User: What surface does this minibinder cover on its target, an anti-sigma factor antagonist from Streptosporangiaceae?

Target: MAIPLEITVSDHQAASVVALAGELDIATGDVLRGAIRDLIQRGRVRLVVDASVLQFCDSYGLEALLEMHDTLREAGGSMCLAGVHGVLRLVLDVTGTETLKIRPTPAEALADVLVAPVRDVTMSERRERPALSGLA

Starting binder: DLEEIRRLMRLYMREYYRKTIRKVRRLLEEGELGPDDEKLRKQLEPTRRLYEKIIEFFRELGDEEMAREVARHFFFFKAQHEQALEEARR

Backbone model:
């Protein structure tokens, strides 16, 4: 039985583009999770998810995207969606766009993730809250 | 613009039902998943949450008729999903 989601990964300097074709849903959401976790294990944490030819996304697929966004942030990286349009863009606007960064094209999304600072969770966040740095 | 938002959301809900129920029935018929598989039993809760957010969106716009239409779409989906699982238990 063929998998209805096709994932293609291409590297662009310190970032990678994860291109999705087909349907992201209950049958395929774990395929996306696995692909992104493998990239993180290889040190690739600046990701563009290219959804320009993604044909459909159900609630399971949306949750997979949100989970992967959070996982990338916790690993010190970032995620940017590219090419989301039509009814899928409306659904993201209604349900959770504030969490996911979206750009019109993969090139614009690449520019964003390549210039994004690597988060120093232990240093950057604590400088705004000095009471947390060593006082406990 | 509200008429276009309604049109797009109706399209999404029709596609959601058609694609998801077809996929559930095919997976059951081909034996890829059993009717008691956790993925199938859990399909309804994420769908409920999605449709609840769409309902809330239309209520905040004051469109109670569309909010009720969204709820009817979810109820029909739920009934069809439960029917597919019941049929597969044989």
């Amino acid at each position: 039985m063929a998998i209805p989601l096709e994932i293609t990964v291409s590297d662009h300097q310190a970032a990678s583009v994860v291109a999705l074709a087909g349907e992201l849903d209950i049958a395929t959401g774990d395929v996306l999770r696995g692909a992104i976790r493998d990239l993180i294990q290889r040190g690739r944490v600046r990701l563009v998810v290219d959804a320009s030819v993604l044909q459909f996304c159900d609630s399971y697929g949306l949750e997979a995207l949100l989970e992967m966004h959070d996982t990338l942030r916790e690993a010190g990286g970032s995620m940017c969606l590219a090419g989301v349009h039509g009814v899928l863009r409306l659904v993201l606007d209604v349900t959770g766009t504030e969490t996911l960064k979206i750009r019109p094209t993969p090139a614009e999304a690449l520019a964003d993730v390549l210039v994004a600072p690597v988060r120093d969770v232990t240093m950057s966040e604590r400088r705004e809250r000095p009471a947390l740095s060593g006082l406990a | 613009d509200l008429e276009e938002i309604r049109r797009l959301m109706r399209l999404y809900m029709r596609e959601y039902y058609r694609k998801t129920i077809r996929k559930v029935r095919r997976l059951l018929e081909e034996g890829e998943l059993g009717p008691d598989d956790e993925k199938l039993r859990k399909q309804l809760e994420p769908t409920r949450r999605l449709y609840e957010k769409i309902i809330e969106f239309f209520r905040e716009l004051g469109d109670e008729e569309m909010a009720r239409e969204v709820a009817r779409h979810f109820f029909f989906f739920k009934a069809q999903h439960e029917q597919a699982l019941e049929e597969a238990r044989r």

Reply: The binder's first two helices cover an acidic edge (target E23, D25, D30), a central stretch from F56 to E63, and a hydrophobic helix face (V87, L90, V91, V94). All structures and binding effects described here come from computational prediction, not from experiment.

User: Taking the best design so far as the parent each time, what does the binder change F57H do?

Reply: It is predicted to be harmless, with no real gain, so the parent stays. Histidine in helix 2 rests on target V94 as phenylalanine does, and binder L50 picks up target T95. Either flat ring seems able to cover the valine.

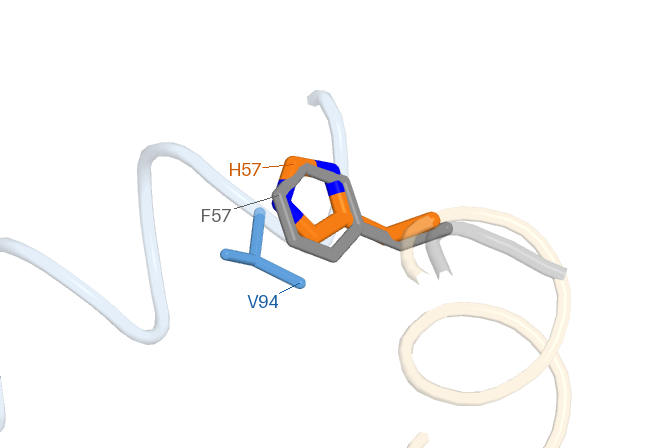
F57H beside target V94, with the old side chain gray, the new one orange and target residues blue. Each close-up shows one of several predicted models, with close polar atoms joined by dashes; the text counts only contacts that most of the models share.

User: What about K19R in helix 1?

Reply: The mutant ranks about level with the parent and is not kept. Arginine preserves the salt bridge to target E23 and the contact with target F56, so either positive residue appears to serve. Binder K39 loses its hydrogen bond to the backbone of target I26.

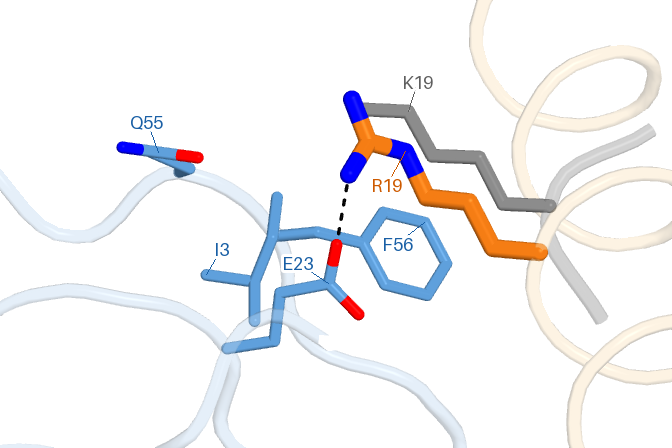
K19R with target I3, E23, Q55 and F56.

User: And K53Q in helix 2?

Reply: It is strongly disfavored by the calculation. Glutamine keeps lysine's contact with target T95 and even adds a hydrogen bond to its backbone. Binder K39 loses its bond to target I26, but that also happens harmlessly with K19R. The lost positive charge may matter, though the contacts do not explain the drop.

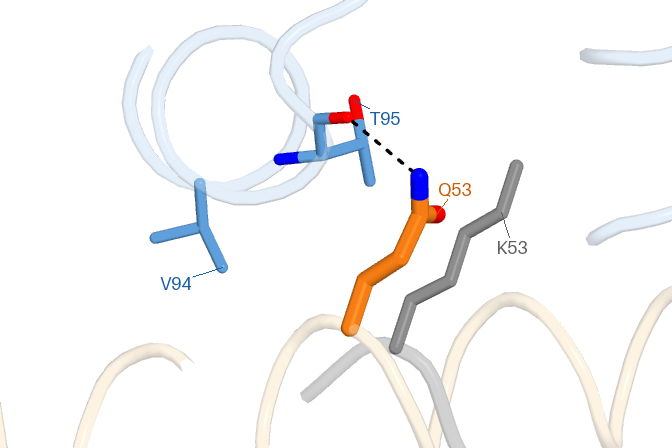
K53Q near target V94 and T95.

User: How does Y16P fare?

Reply: This mutant is predicted to bind far worse. The tyrosine lies against target F56 and D58 and hydrogen-bonds to S59, whereas proline only grazes F56. Binder T20 gains a hydrogen bond to target D58, but binder Y12 and K39 lose theirs to the target backbone. Proline probably both empties a central site and distorts helix 1.

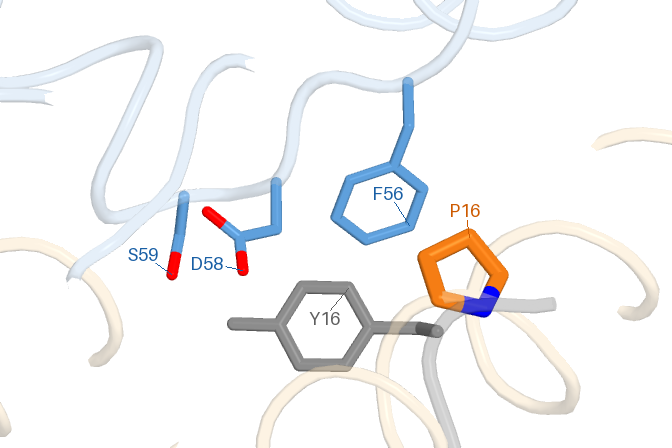
Y16P facing target F56, D58 and S59.

User: What happens with Q43S?

Reply: It is computed to be favorable, and the mutant becomes the parent. Glutamine in helix 2 leans on target I26, which serine hardly reaches, while binder T20 gains a hydrogen bond to target D58. Removing a long polar group from beside a hydrophobic residue may let the helices settle differently.

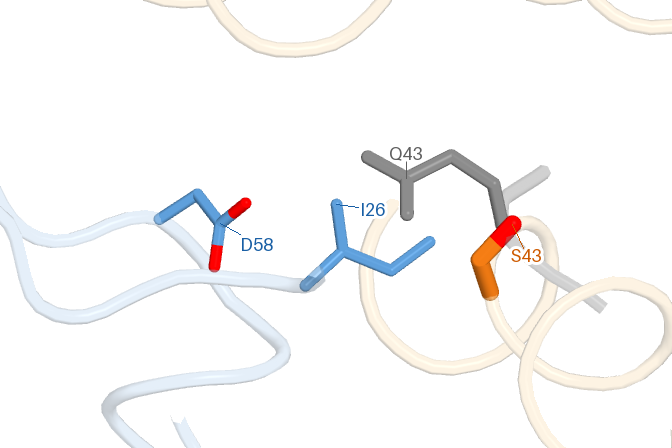
Q43S with target I26 and D58.

User: And F57I on that parent?

Reply: It ranks far worse, so F57 stays. Isoleucine makes only faint contact with target V94, which both phenylalanine and histidine cover. Reach and ring shape seem to count for more here than hydrophobicity alone.

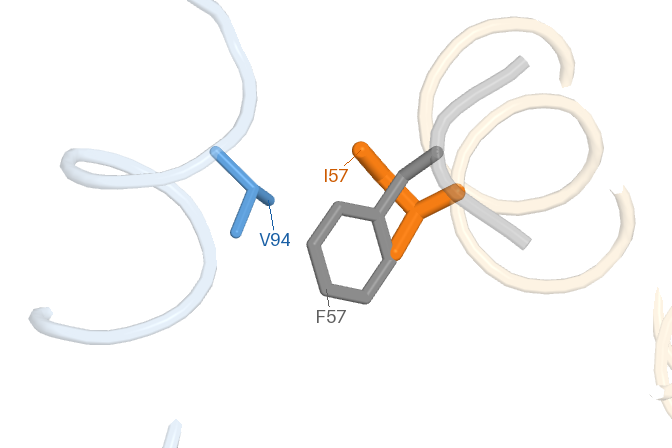
F57I beside target V94.

User: What do S43I and P46D do together?

Reply: The pair is predicted to be helpful, and both changes carry forward. Isoleucine meets target I26 and Y60, a hydrophobic surface that serine leaves largely uncovered. Aspartate keeps proline's contact with target S59 but brings a negative charge near target E63, and binder T20 loses its bond to target D58. Better packing or the removal of proline from helix 2 could be responsible, and this mutant cannot separate them.

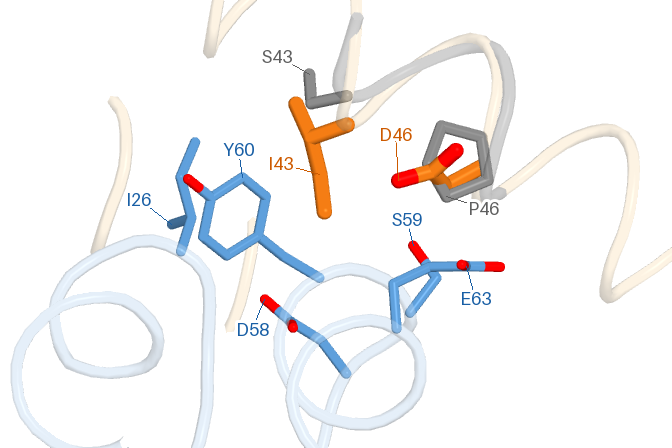
S43I and P46D with target I26, D58, S59, Y60 and E63.

User: How about L11A with K19R?

Reply: The combination is computed to be neutral, leaving the parent in place. Binder L11 in helix 1 only brushes target V87, so little seems lost when alanine makes no lasting contact. Arginine again matches lysine's interactions with target E23 and F56.

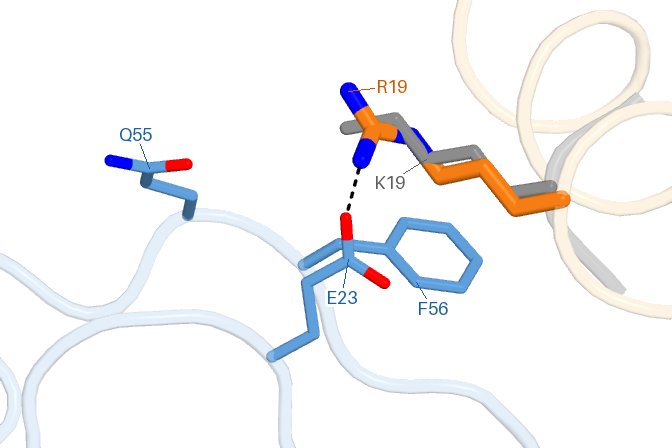
K19R near target E23, Q55 and F56.

User: What does L50A do?

Reply: It is predicted to be very harmful. Leucine reaches from helix 2 to target S59, L62 and T95, while alanine just skims S59 and T95. Binder Y12 also loses target F56, and binder T47 loses a hydrogen bond to target S59. The leucine's bulk probably helps seat the surrounding interface.

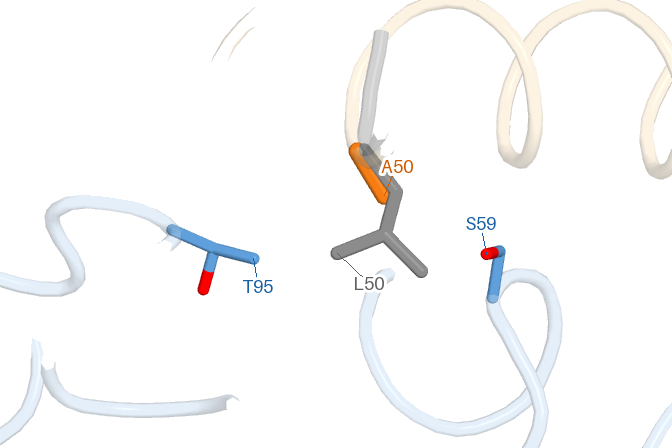
L50A with target S59 and T95, the old binder overlaid on the new pose.

User: And L50R?

Reply: That mutant ranks far worse than the parent. The prediction finds no reliable placement for it, so there are no new contacts to interpret. A long, charged side chain plausibly fits badly where leucine sits against target L62 and T95.

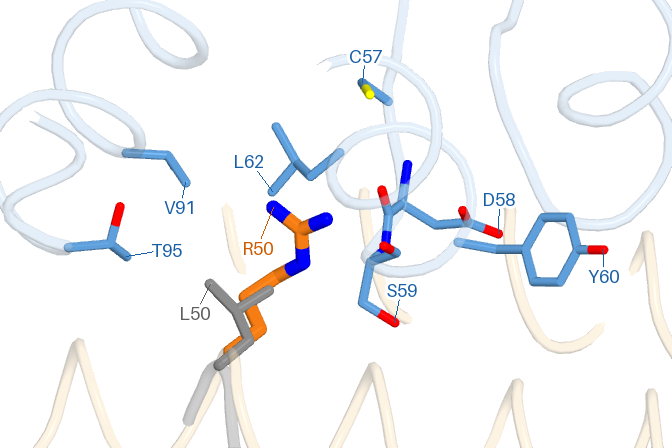
L50R overlaid on the parent's pose, near target S59, L62, V91 and T95.

User: What about D46L?

Reply: It is favored by the calculation and gives the new parent. Aspartate touches target S59 and sits near the like charge of target E63, whereas leucine lies against S59, Y60 and E63. Binder Y16 also regains its packing against target S59. Relief of repulsion, broader contact and leucine's preference for helices may all contribute.

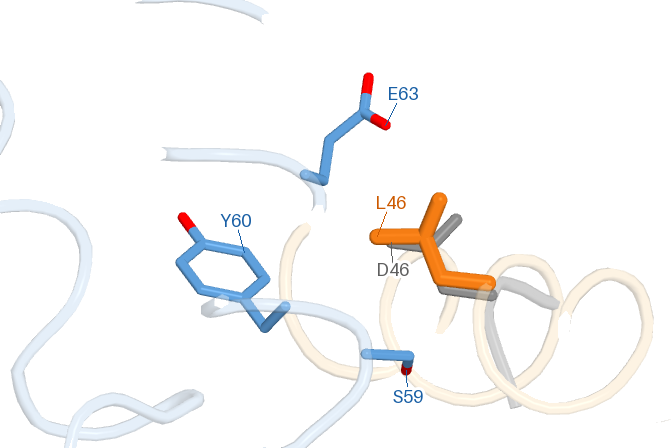
D46L against target S59, Y60 and E63.

User: How do Y16F and K39E fare together?

Reply: They are predicted to be harmless but no improvement, so neither is kept. Phenylalanine retains the contacts with target F56, D58 and S59 without tyrosine's hydrogen bonds. In helix 2, glutamate still touches target Y60, but loses the bond to target I26 and replaces the salt bridge to target D30 with a like-charge approach. Binder K42 gains contact with target Y60. These polar bonds look dispensable, although the two changes could offset each other.

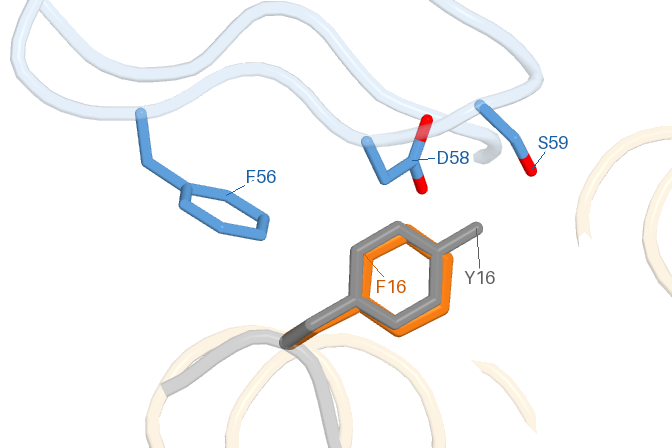
Y16F facing target F56, D58 and S59.

User: And Y12I with L50S?

Reply: This pair is computed to be highly unfavorable. Isoleucine in helix 1 keeps target V87 and V91 and adds L90, but gives up tyrosine's contact with target F56 and its hydrogen bond to the C57 backbone. Serine scarcely reaches leucine's partners, target S59 and T95, and binder I5 and L8 lose hydrophobic contacts too. The damage at position 50 resembles L50A, but neither change can be assigned the blame.

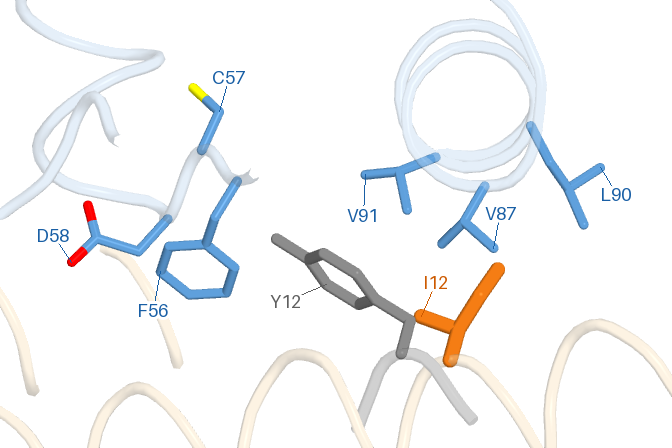
Y12I among target F56, C57, V87, L90 and V91.

User: What comes of L8I with T20V, both in helix 1?

Reply: The mutant ranks about the same, and the parent stands. Isoleucine covers target V87 and L90 as leucine does, and valine sits more closely against target F56 and D58 than threonine. Binder M9 and K42 gain contacts while binder Y16 loses packing against target S59. Added contact evidently need not improve the prediction.

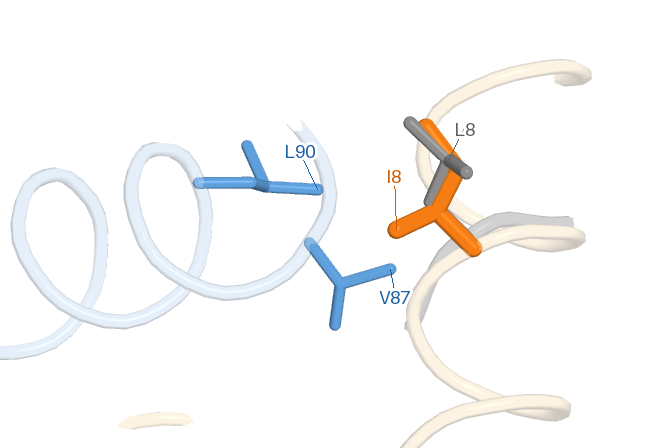
L8I beside target V87 and L90.

User: What about K42R in helix 2?

Reply: It is predicted to bind about as well as the parent and is not adopted. Lysine pairs with target E67 while lying near the positive target R33. Arginine instead pairs with target E63 and rests on Y60, apparently an even trade.

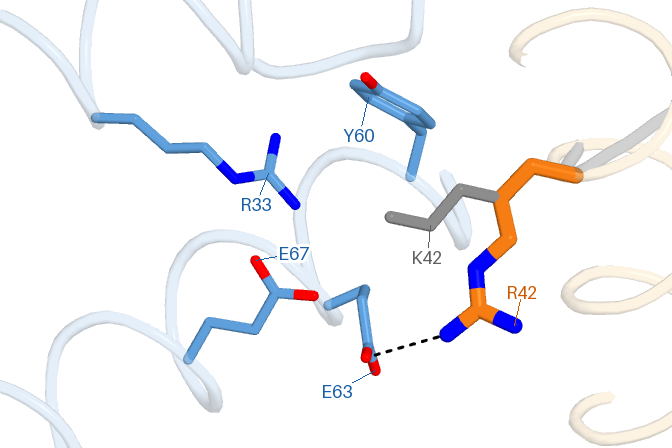
K42R with target R33, Y60, E63 and E67.

User: And Y12K?

Reply: The calculation strongly disfavors it. Lysine touches target V87 and L90 but lacks tyrosine's contacts with F56 and V91 and its bond to the C57 backbone. Binder I5 and L8 slip off target L90 and V87 respectively, and new contacts elsewhere do not compensate. A flexible, charged chain seems a poor substitute for a ring spanning the target's loop and hydrophobic helix.

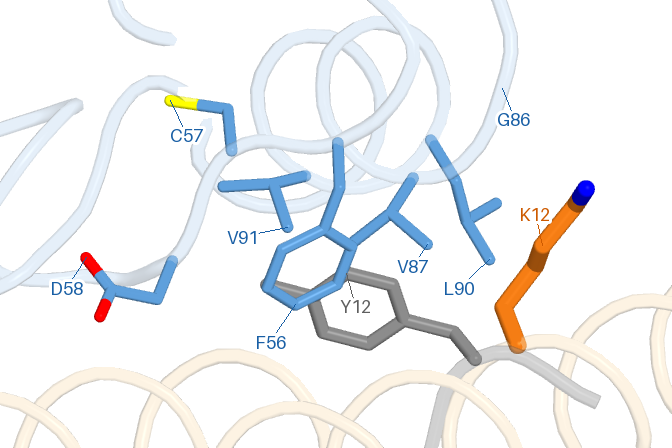
Y12K among target F56, C57, V87, L90 and V91.

User: Which design is best overall?

Reply: The parent produced by D46L, which differs from the start by Q43I and P46L and is predicted to bind far better.

Its sequence: DLEEIRRLMRLYMREYYRKTIRKVRRLLEEGELGPDDEKLRKILELTRRLYEKIIEFFRELGDEEMAREVARHFFFFKAQHEQALEEARR

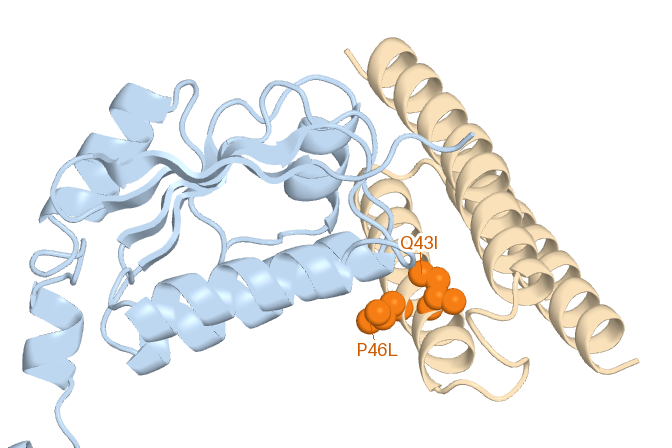
The final complex, with the target pale blue, the binder pale orange and side chains that differ from the start as orange spheres.

User: So what does this target want from a binder?

Reply: The predictions favor aromatic rings at binder positions 12 and 16, against the target loop around F56. Tyrosine is preferred at 12, while the hydroxyl at 16 appears optional. In helix 2 they favor leucine at 50 against target S59 and T95, lysine over glutamine at 53, and a flat ring at 57 over target V94. They also favor hydrophobic side chains around target I26 and Y60, with isoleucine at 43 and leucine at 46, although only the leucine is examined on its own.

The edges look more tolerant. Binder I5, L8 and M9 cover the hydrophobic helix, binder K19 and K23 face the acidic edge, and arginine serves as well as lysine at 19 or 42. The predictions argue against proline at 16, lysine at 12, small or charged residues at 50, isoleucine at 57, and a negative charge at 46 beside target E63.